# Reshaping a nanobody against a sponge UPF0235 protein

The surface this nanobody covers includes a helix, a nearby strand and the surrounding loops of its target, UPF0235 protein C15orf40 homolog isoform X1 from *Corticium candelabrum*. Structures and effects on binding are all computed here, not measured.

Target sequence: MSKKKKASSSVSEENDVDQSRMPVSELHGSITITVLAKPGAKQTAITEITSDGVSVQIAAPARDGDANAALVAFIAKVLAIRKSDVRLDKGSKSRLKTLSISSDAGLPVATILERLHSEIEKRS

Starting nanobody: QVQLVESGGGLVQPGGSLRLSCAASGFTFGDYLMNWYRQVPGQGLEWVTSILWKHGGIYADSVKGRFTVSRDNPKSTVSLQMNSLKPEDTGVYYCMAQSKRTRSVKHWGQGTQVTVSS

The two are predicted to dock like this:
Amino acid sequence: MSKKKKASSSVSEENDVDQSRMPVSELHGSITITVLAKPGAKQTAITEITSDGVSVQIAAPARDGDANAALVAFIAKVLAIRKSDVRLDKGSKSRLKTLSISSDAGLPVATILERLHSEIEKRS
Amino acid sequence: QVQLVESGGGLVQPGGSLRLSCAASGFTFGDYLMNWYRQVPGQGLEWVTSILWKHGGIYADSVKGRFTVSRDNPKSTVSLQMNSLKPEDTGVYYCMAQSKRTRSVKHWGQGTQVTVSS
């Protein structure tokens, strides 16, 4: 049998960061939020924050335009920033989405996480 | 000068418990989100838990219910109580601090080894 595996100096920092799985992260100066979206709810709310992402139920149909717009607006409201500061970068047709937060919003990761967490506590 | 020093690692049998501590100095402790990460053999760095100044901890699914993070602000320490340990929890555990005031500022400790083995 032959194993052509070399741990291969795969010391790349991006591989390590990609595996960190913190739902709000900053990489190369860009802040992103990983979201697990569930459209078709009665009320838009954050339900939990885990390594899989920020779980958000959305009061909008599963049509990709409606749910995405509602998600962006809701996150902007929770973070107290403009809608234009929140952009859907990946996952427009997927429940697993990546949002980016403009550097112009001036929010560090810690503040974003704090505000998202506080929104869960208000609901419960 | 910013320093984070982890301690409390060791060898424990499956099902056992360990308590890790991270002592912080050189910054205003209350301005920082405190995090635990771990480096598991053969895998990359994995987020374990985070704790904000005035909120409870947020946990990765793999440790939820077994691990409890806490912070003692007067002593500038954060602790990780690890119960019901599994071999999969083996790794080097790192404390990491992120500023509430300044983007892109991260401080890492040197790590403490946790080994769960019979």
């Amino acid at each position: 049998m032959s194993k052509k595996k070399k741990a291969s100096s795969s010391v790349s920092e991006e591989n390590d960061v990609d595996q960190s799985r913190m739902p709000v992260s900053e990489l190369h100066g860009s802040i992103t939020i990983t979201v697990l979206a569930k459209p078709g709810a009665k009320q838009t709310a954050i339900t939990e924050i885990t390594s899989d992402g920020v779980s958000v139920q959305i009061a909008a149909p599963a049509r990709d335009g409606d749910a995405n717009a509602a998600l962006v607006a809701f996150i902007a409201k929770v973070l107290a920033i403009r809608k234009s500061d929140v952009r859907l970068d990946k996952g427009s047709k997927s429940r697993l989405k990546t949002l980016s937060i403009s550097s112009d919003a001036g929010l560090p990761v810690a503040t974003i996480l704090e505000r998202l967490h506080s929104e869960i506590e208000k609901r419960s | 000068q910013v320093q984070l020093v982890e301690s409390g690692g060791g060898l424990v049998q499956p099902g056992g418990s360990l308590r890790l501590s991270c002592a912080a100095s050189g910054f205003t402790f209350g301005d920082y989100l405190m995090n635990w990460y771990r480096q598991v053999p053969g895998q990359g760095l994995e987020w374990v838990t985070s704790i904000l100044w005035k909120h409870g901890g947020i946990y990765a699914d793999s440790v939820k219910g077994r691990f409890t993070v806490s912070r003692d602000n007067p002593k500038s320490t954060v602790s990780l109580q690890m119960n019901s340990l599994k071999p999969e929890d083996t790794g080097v555990y790192y404390c990491m601090a992120q500023s509430k005031r300044t983007r892109s500022v991260k401080h890492w400790g040197q790590g403490t080894q946790v080994t769960v083995s019979s």

Numbering is sequential along each chain. Initially, the binder's CDR1 and CDR2 loops lie along the target helix at Ala110, Leu113, Glu114 and His117. CDR3 reaches Glu26, Pro108 and Glu114, while the framework meets Arg21, Met22 and the strand from Glu48 to Thr50. Every substitution is made in the binder, and each variant is compared with the baseline, the best design so far.

## Variant 1

Serine 50 to asparagine and glycine 56 to proline in CDR2, with lysine 100 to glutamate in CDR3, greatly reduce predicted binding. Lys100 forms a salt bridge with target Glu114, so reversing its charge could cause repulsion. However, the model finds no reliable placement, and the substitutions cannot be separated. The baseline stays.

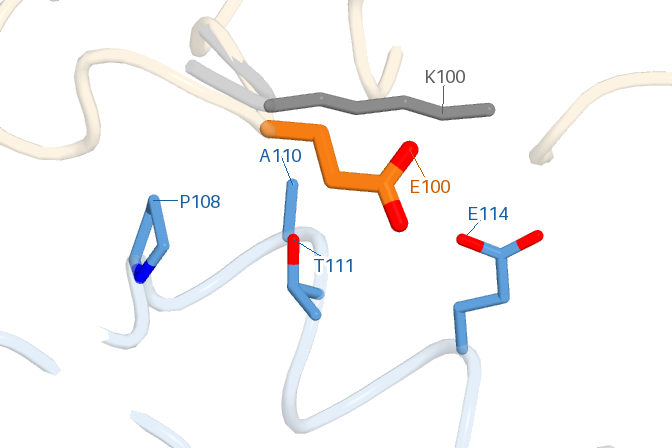
Lysine 100 to glutamate, overlaid on the earlier pose near Thr111 and Glu114, with the old side chain gray, the new orange and target residues blue. Here and below, any dashes link polar atoms that lie close in one sampled model; the description keeps to bonds found in a majority of the models.

## Variant 2

Histidine 55 to asparagine and glycine 56 to glutamine in CDR2, plus serine 104 to tyrosine in CDR3, are predicted to be neutral and are not kept. The binder shifts, losing hydrogen bonds to target Ser118, Glu121 and Glu26. New packing, of Gln56 on target His117 and Tyr104 on Glu26, may compensate.

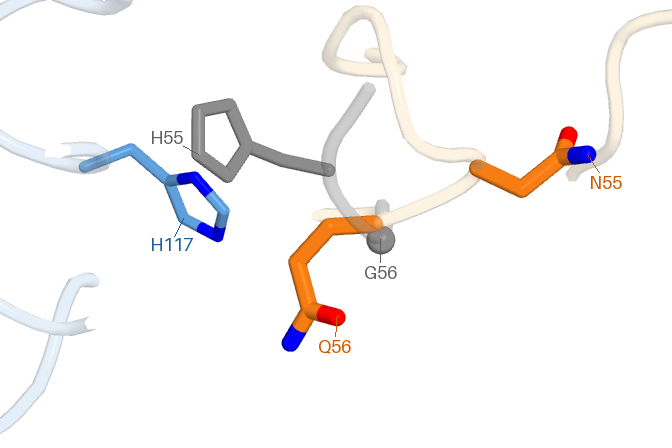
Histidine 55 to asparagine and glycine 56 to glutamine near target His117, with the old binder overlaid on the new pose.

## Variant 3

Leucine 33 to phenylalanine, in CDR1, is predicted to be strongly deleterious and is dropped. Leu33 rests against target Ala110 and Leu113, whereas the variant has no dependable pose. Both side chains are hydrophobic, so the rigid ring probably has the wrong size or shape for this spot.

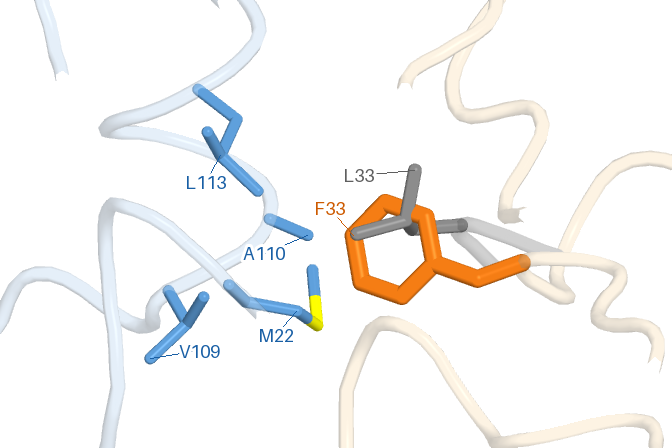
Leucine 33 to phenylalanine beside target Met22, Val109, Ala110 and Leu113.

## Variant 4

With serine 99 to isoleucine in CDR3, predicted binding is reduced, and the baseline stands. Ser99 only grazes target Pro108 and Ala110, yet replacing it leaves the pose uncertain. A larger, branched side chain may disturb the loop's shape.

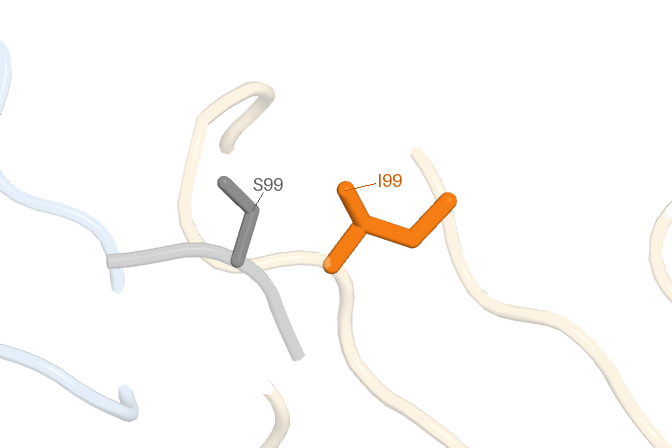
Serine 99 to isoleucine, with no target residue close enough to draw.

## Variant 5

Isoleucine 58 to tryptophan in CDR2 and glutamine 98 to isoleucine in CDR3 underperform badly in silico and are discarded. Ile58 nestles among target Ile49, Leu113 and His117, where tryptophan may be too bulky. Gln98 makes only glancing contact, but without a trustworthy pose either substitution could be responsible.

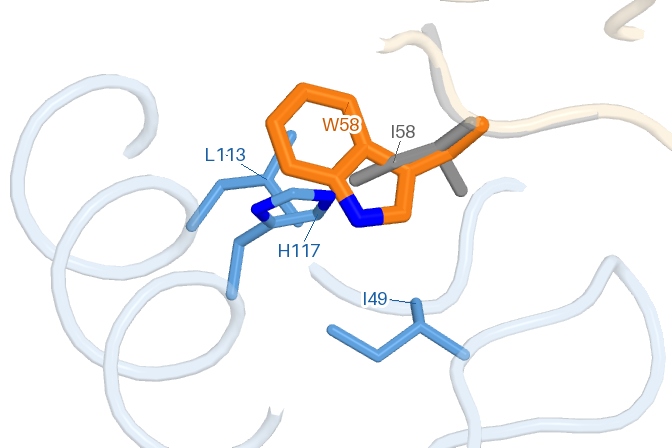
Isoleucine 58 to tryptophan, overlaid on the earlier pose beside target Ile49, Leu113 and His117.

## Variant 6

Serine 99 to glycine and threonine 102 to serine, both in CDR3, improve predicted binding and become the baseline. Both positions just brush target Pro108, before and after. Elsewhere, binder Tyr59 gains a backbone hydrogen bond to target Ser51, and Arg103 leaves target Ile31. Smaller residues may let the loop settle differently, though their own contacts do not explain the gain.

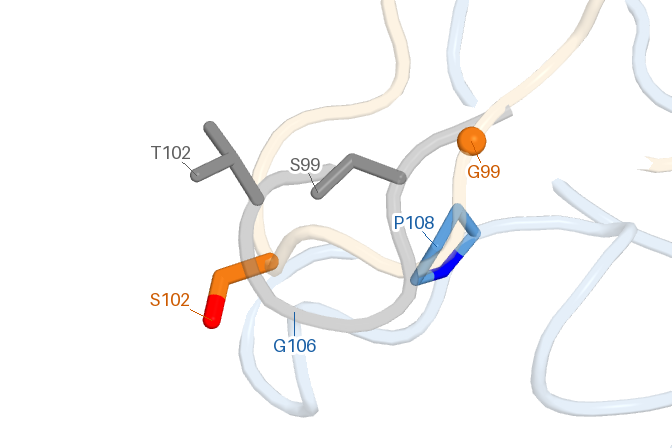
Serine 99 to glycine and threonine 102 to serine near target Gly106 and Pro108.

## Variant 7

Leucine 52 to proline, tryptophan 53 to serine and histidine 55 to glycine, all in CDR2, make the nanobody far less likely to bind, by the model. The original side chains cover the target helix from Leu113 to Glu121. Stripping them back plausibly explains why no convincing pose remains. The baseline is retained.

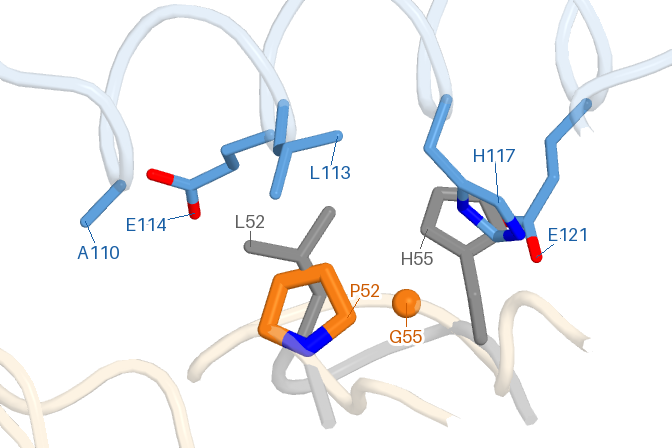
Leucine 52 to proline and histidine 55 to glycine beside target Leu113, Glu114, His117 and Glu121.

## Variant 8

Lysine 100 to tyrosine, serine 102 to isoleucine and arginine 103 to proline, in CDR3, outperform the baseline in silico and replace it. In a shifted pose, Tyr100 keeps the backbone hydrogen bond to target Thr111, packs against Ala110, Thr111 and Glu114, and hydrogen bonds to Glu114. Ile102 covers target Gly106 and Pro108, while Pro103 gives up only a marginal contact.

The framework's Tyr37 and Trp47 also engage target Ser20, although Leu33 loses target Leu113. Broader nonpolar contact may explain the gain, but no single substitution can be credited.

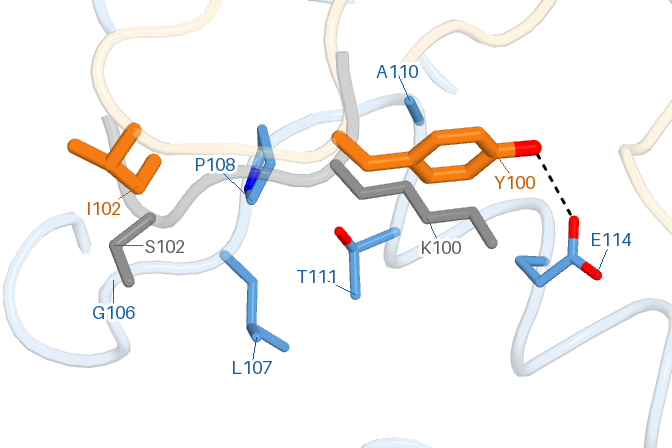
Lysine 100 to tyrosine and serine 102 to isoleucine beside target Gly106, Pro108, Ala110, Thr111 and Glu114.

## Variant 9

Glycine 57 to alanine in CDR2 and arginine 101 to asparagine in CDR3 are predicted to be beneficial and are carried forward. Position 57 still only skims target His117, position 101 has no lasting contact either way, and binder Ile58 loses its packing on His117. The contacts do not account for the improvement.

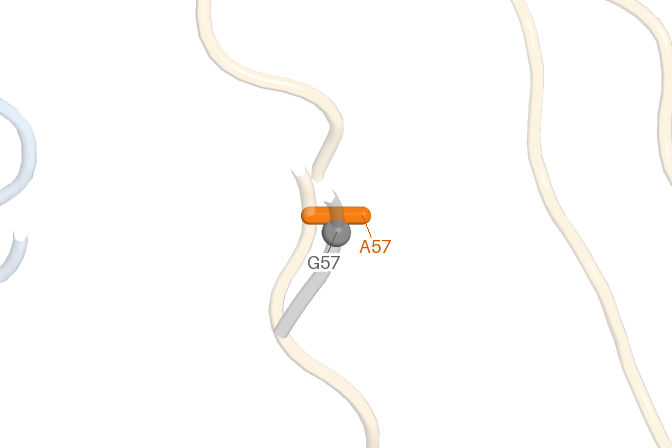
Glycine 57 to alanine, with no target residue near enough to show.

## Variant 10

Leucine 52 to glycine in CDR2, with glycine 99 to phenylalanine and serine 104 to alanine in CDR3, sharply reduces predicted binding and is set aside. The pose becomes unreliable. Glycine removes the side chain covering target Leu113, Glu114 and His117, and phenylalanine adds bulk where isoleucine was already unfavorable. Either could contribute.

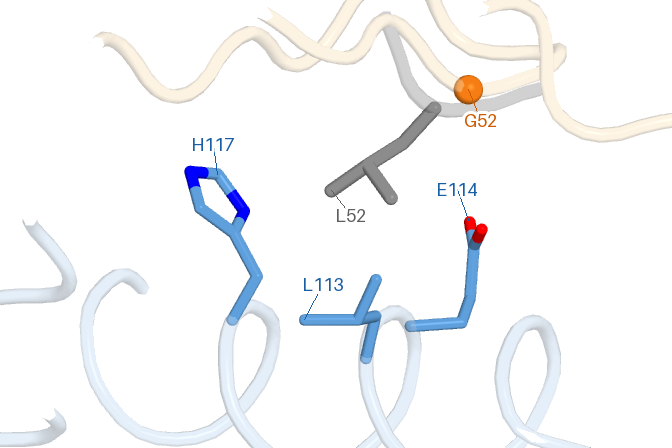
Leucine 52 to glycine, overlaid on the earlier pose beside target Leu113, Glu114 and His117.

## Variant 11

Leucine 33 to isoleucine in CDR1 and tyrosine 100 to leucine in CDR3 fall far below the baseline in silico, so neither is kept. No clear placement emerges. Leucine lacks the ring and hydroxyl that Tyr100 presents to target Glu114, while isoleucine branches closer to the backbone and may fit poorly against target Ala110.

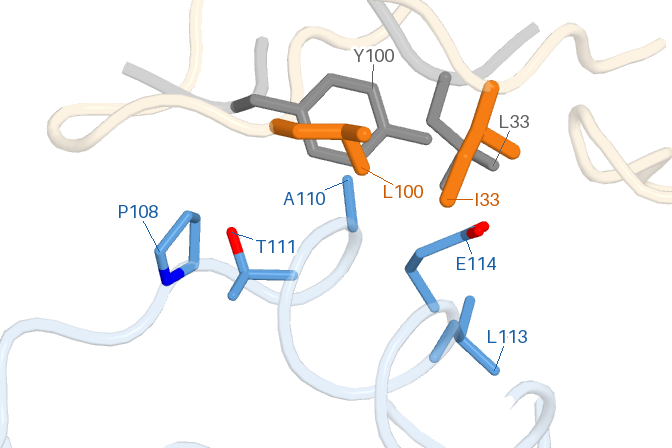
Tyrosine 100 to leucine and leucine 33 to isoleucine near target Ala110, Thr111, Leu113 and Glu114.

## Variant 12

Leucine 52 to phenylalanine, in CDR2, makes the nanobody more likely to bind, by the model, and sets a new baseline. Phe52 meets the same target residues, Leu113, Glu114 and His117, and its broad ring probably covers them more fully. The gain comes even though binder Tyr100 loses its hydrogen bond to Glu114, suggesting that this bond is dispensable.

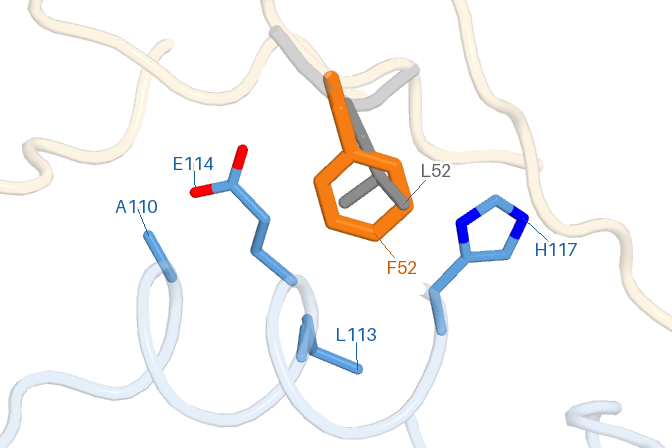
Leucine 52 to phenylalanine against target Leu113, Glu114 and His117.

## Variant 13

Leucine 33 to glutamate in CDR1, phenylalanine 52 to leucine in CDR2 and serine 104 to isoleucine in CDR3 are predicted to be highly deleterious and are rejected. The model cannot place the binder with confidence. Leu52 was tolerated earlier, so suspicion falls more on the others, especially a charge against nonpolar target Ala110.

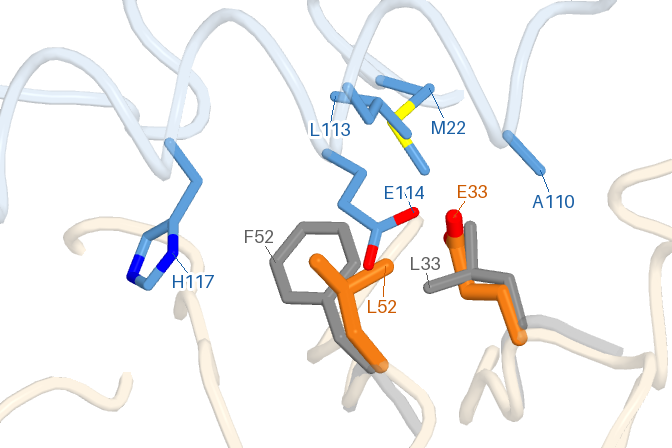
Phenylalanine 52 to leucine and leucine 33 to glutamate, overlaid on the earlier pose near target Ala110, Leu113 and His117.

## Variant 14

After serine 50 to tryptophan and alanine 57 to glutamate in CDR2, predicted binding is much reduced, and the baseline holds. Trp50 packs on target Met22, Pro23 and Leu113, well beyond serine's light touch, while Glu57 finds no steady partner. The binder moves, and its Tyr37 and Trp47 lose their packing and backbone bond, respectively, with target Ser20. Added contacts may not repay a displaced framework.

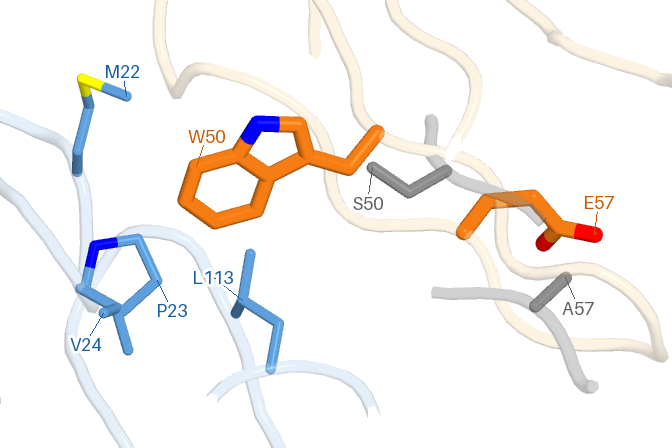
Serine 50 to tryptophan and alanine 57 to glutamate, with target Met22, Pro23, Val24 and Leu113.

## Variant 15

Phenylalanine 52 to serine and glycine 56 to asparagine, in CDR2, underperform by a wide margin in silico and are not adopted. Ser52 loses hold of the target helix. Asn56 packs on target His117 and hydrogen bonds to Glu121, but this apparently cannot offset the missing ring and a shift that again breaks framework contacts with target Ser20.

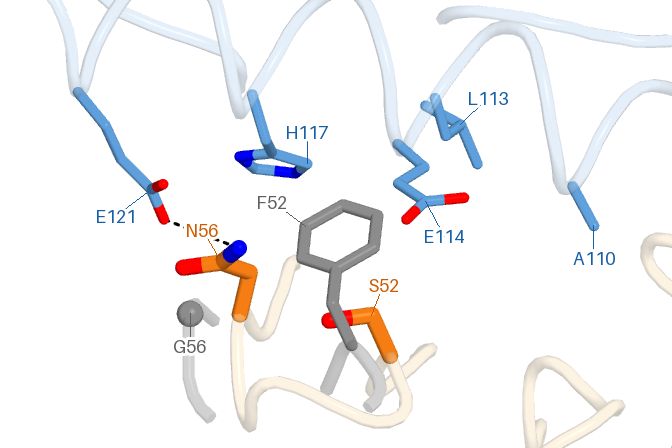
Phenylalanine 52 to serine and glycine 56 to asparagine near target Leu113, Glu114, His117 and Glu121.

## Variant 16

Glycine 56 to tyrosine in CDR2 and tyrosine 100 to arginine in CDR3 greatly reduce predicted binding, leaving the baseline in place. Tyr56 reaches target Ile49 and His117, and Arg100 forms a salt bridge with target Glu114. However, position 100 no longer packs on Ala110, and the shifted framework loses contacts with target Ser20 and Pro23. These losses seem to outweigh the charge pairing.

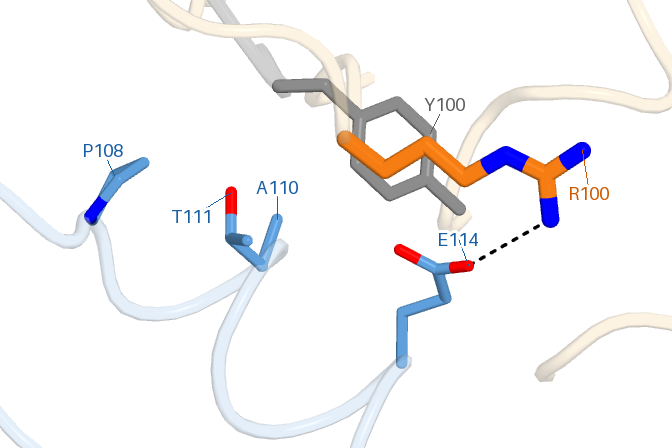
Tyrosine 100 to arginine beside target Pro108, Ala110, Thr111 and Glu114.

## What this target wants

The best design is variant 12, which carries Phe52, Ala57, Gly99, Tyr100, Asn101, Ile102 and Pro103. It far outperforms the start in silico, and its predicted interface is confident.

Final nanobody: QVQLVESGGGLVQPGGSLRLSCAASGFTFGDYLMNWYRQVPGQGLEWVTSIFWKHGAIYADSVKGRFTVSRDNPKSTVSLQMNSLKPEDTGVYYCMAQGYNIPSVKHWGQGTQVTVSS

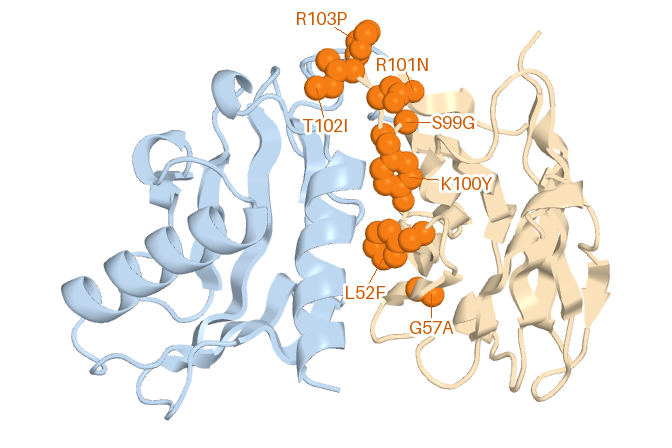
The final complex, with the target pale blue, the binder pale orange and side chains that differ from the start as orange spheres.

The predictions favor hydrophobic and aromatic cover for the target helix. Binder Phe52 on Leu113, Glu114 and His117 is the one gain isolated by a single substitution. Leu33 and Tyr100 sit on Ala110, Gln98 on Val109, Ile58 on Ile49 and His117, and Ile102 on Gly106 and Pro108. Position 99 appears to need a small residue.

The modelled interface also relies on the framework. Trp47 spans target Ser20 to Pro23, Tyr37 packs on Ser20, Asp61 hydrogen bonds to Thr50, and Lys64 pairs with Glu48.

The predictions argue against phenylalanine at 33 and isoleucine at 99. With less certainty, because the substitutions came in groups, they also disfavor small residues at 52, tryptophan at 50 or 58, replacing Tyr100, and new contacts that come at the cost of the framework's hold on target Ser20.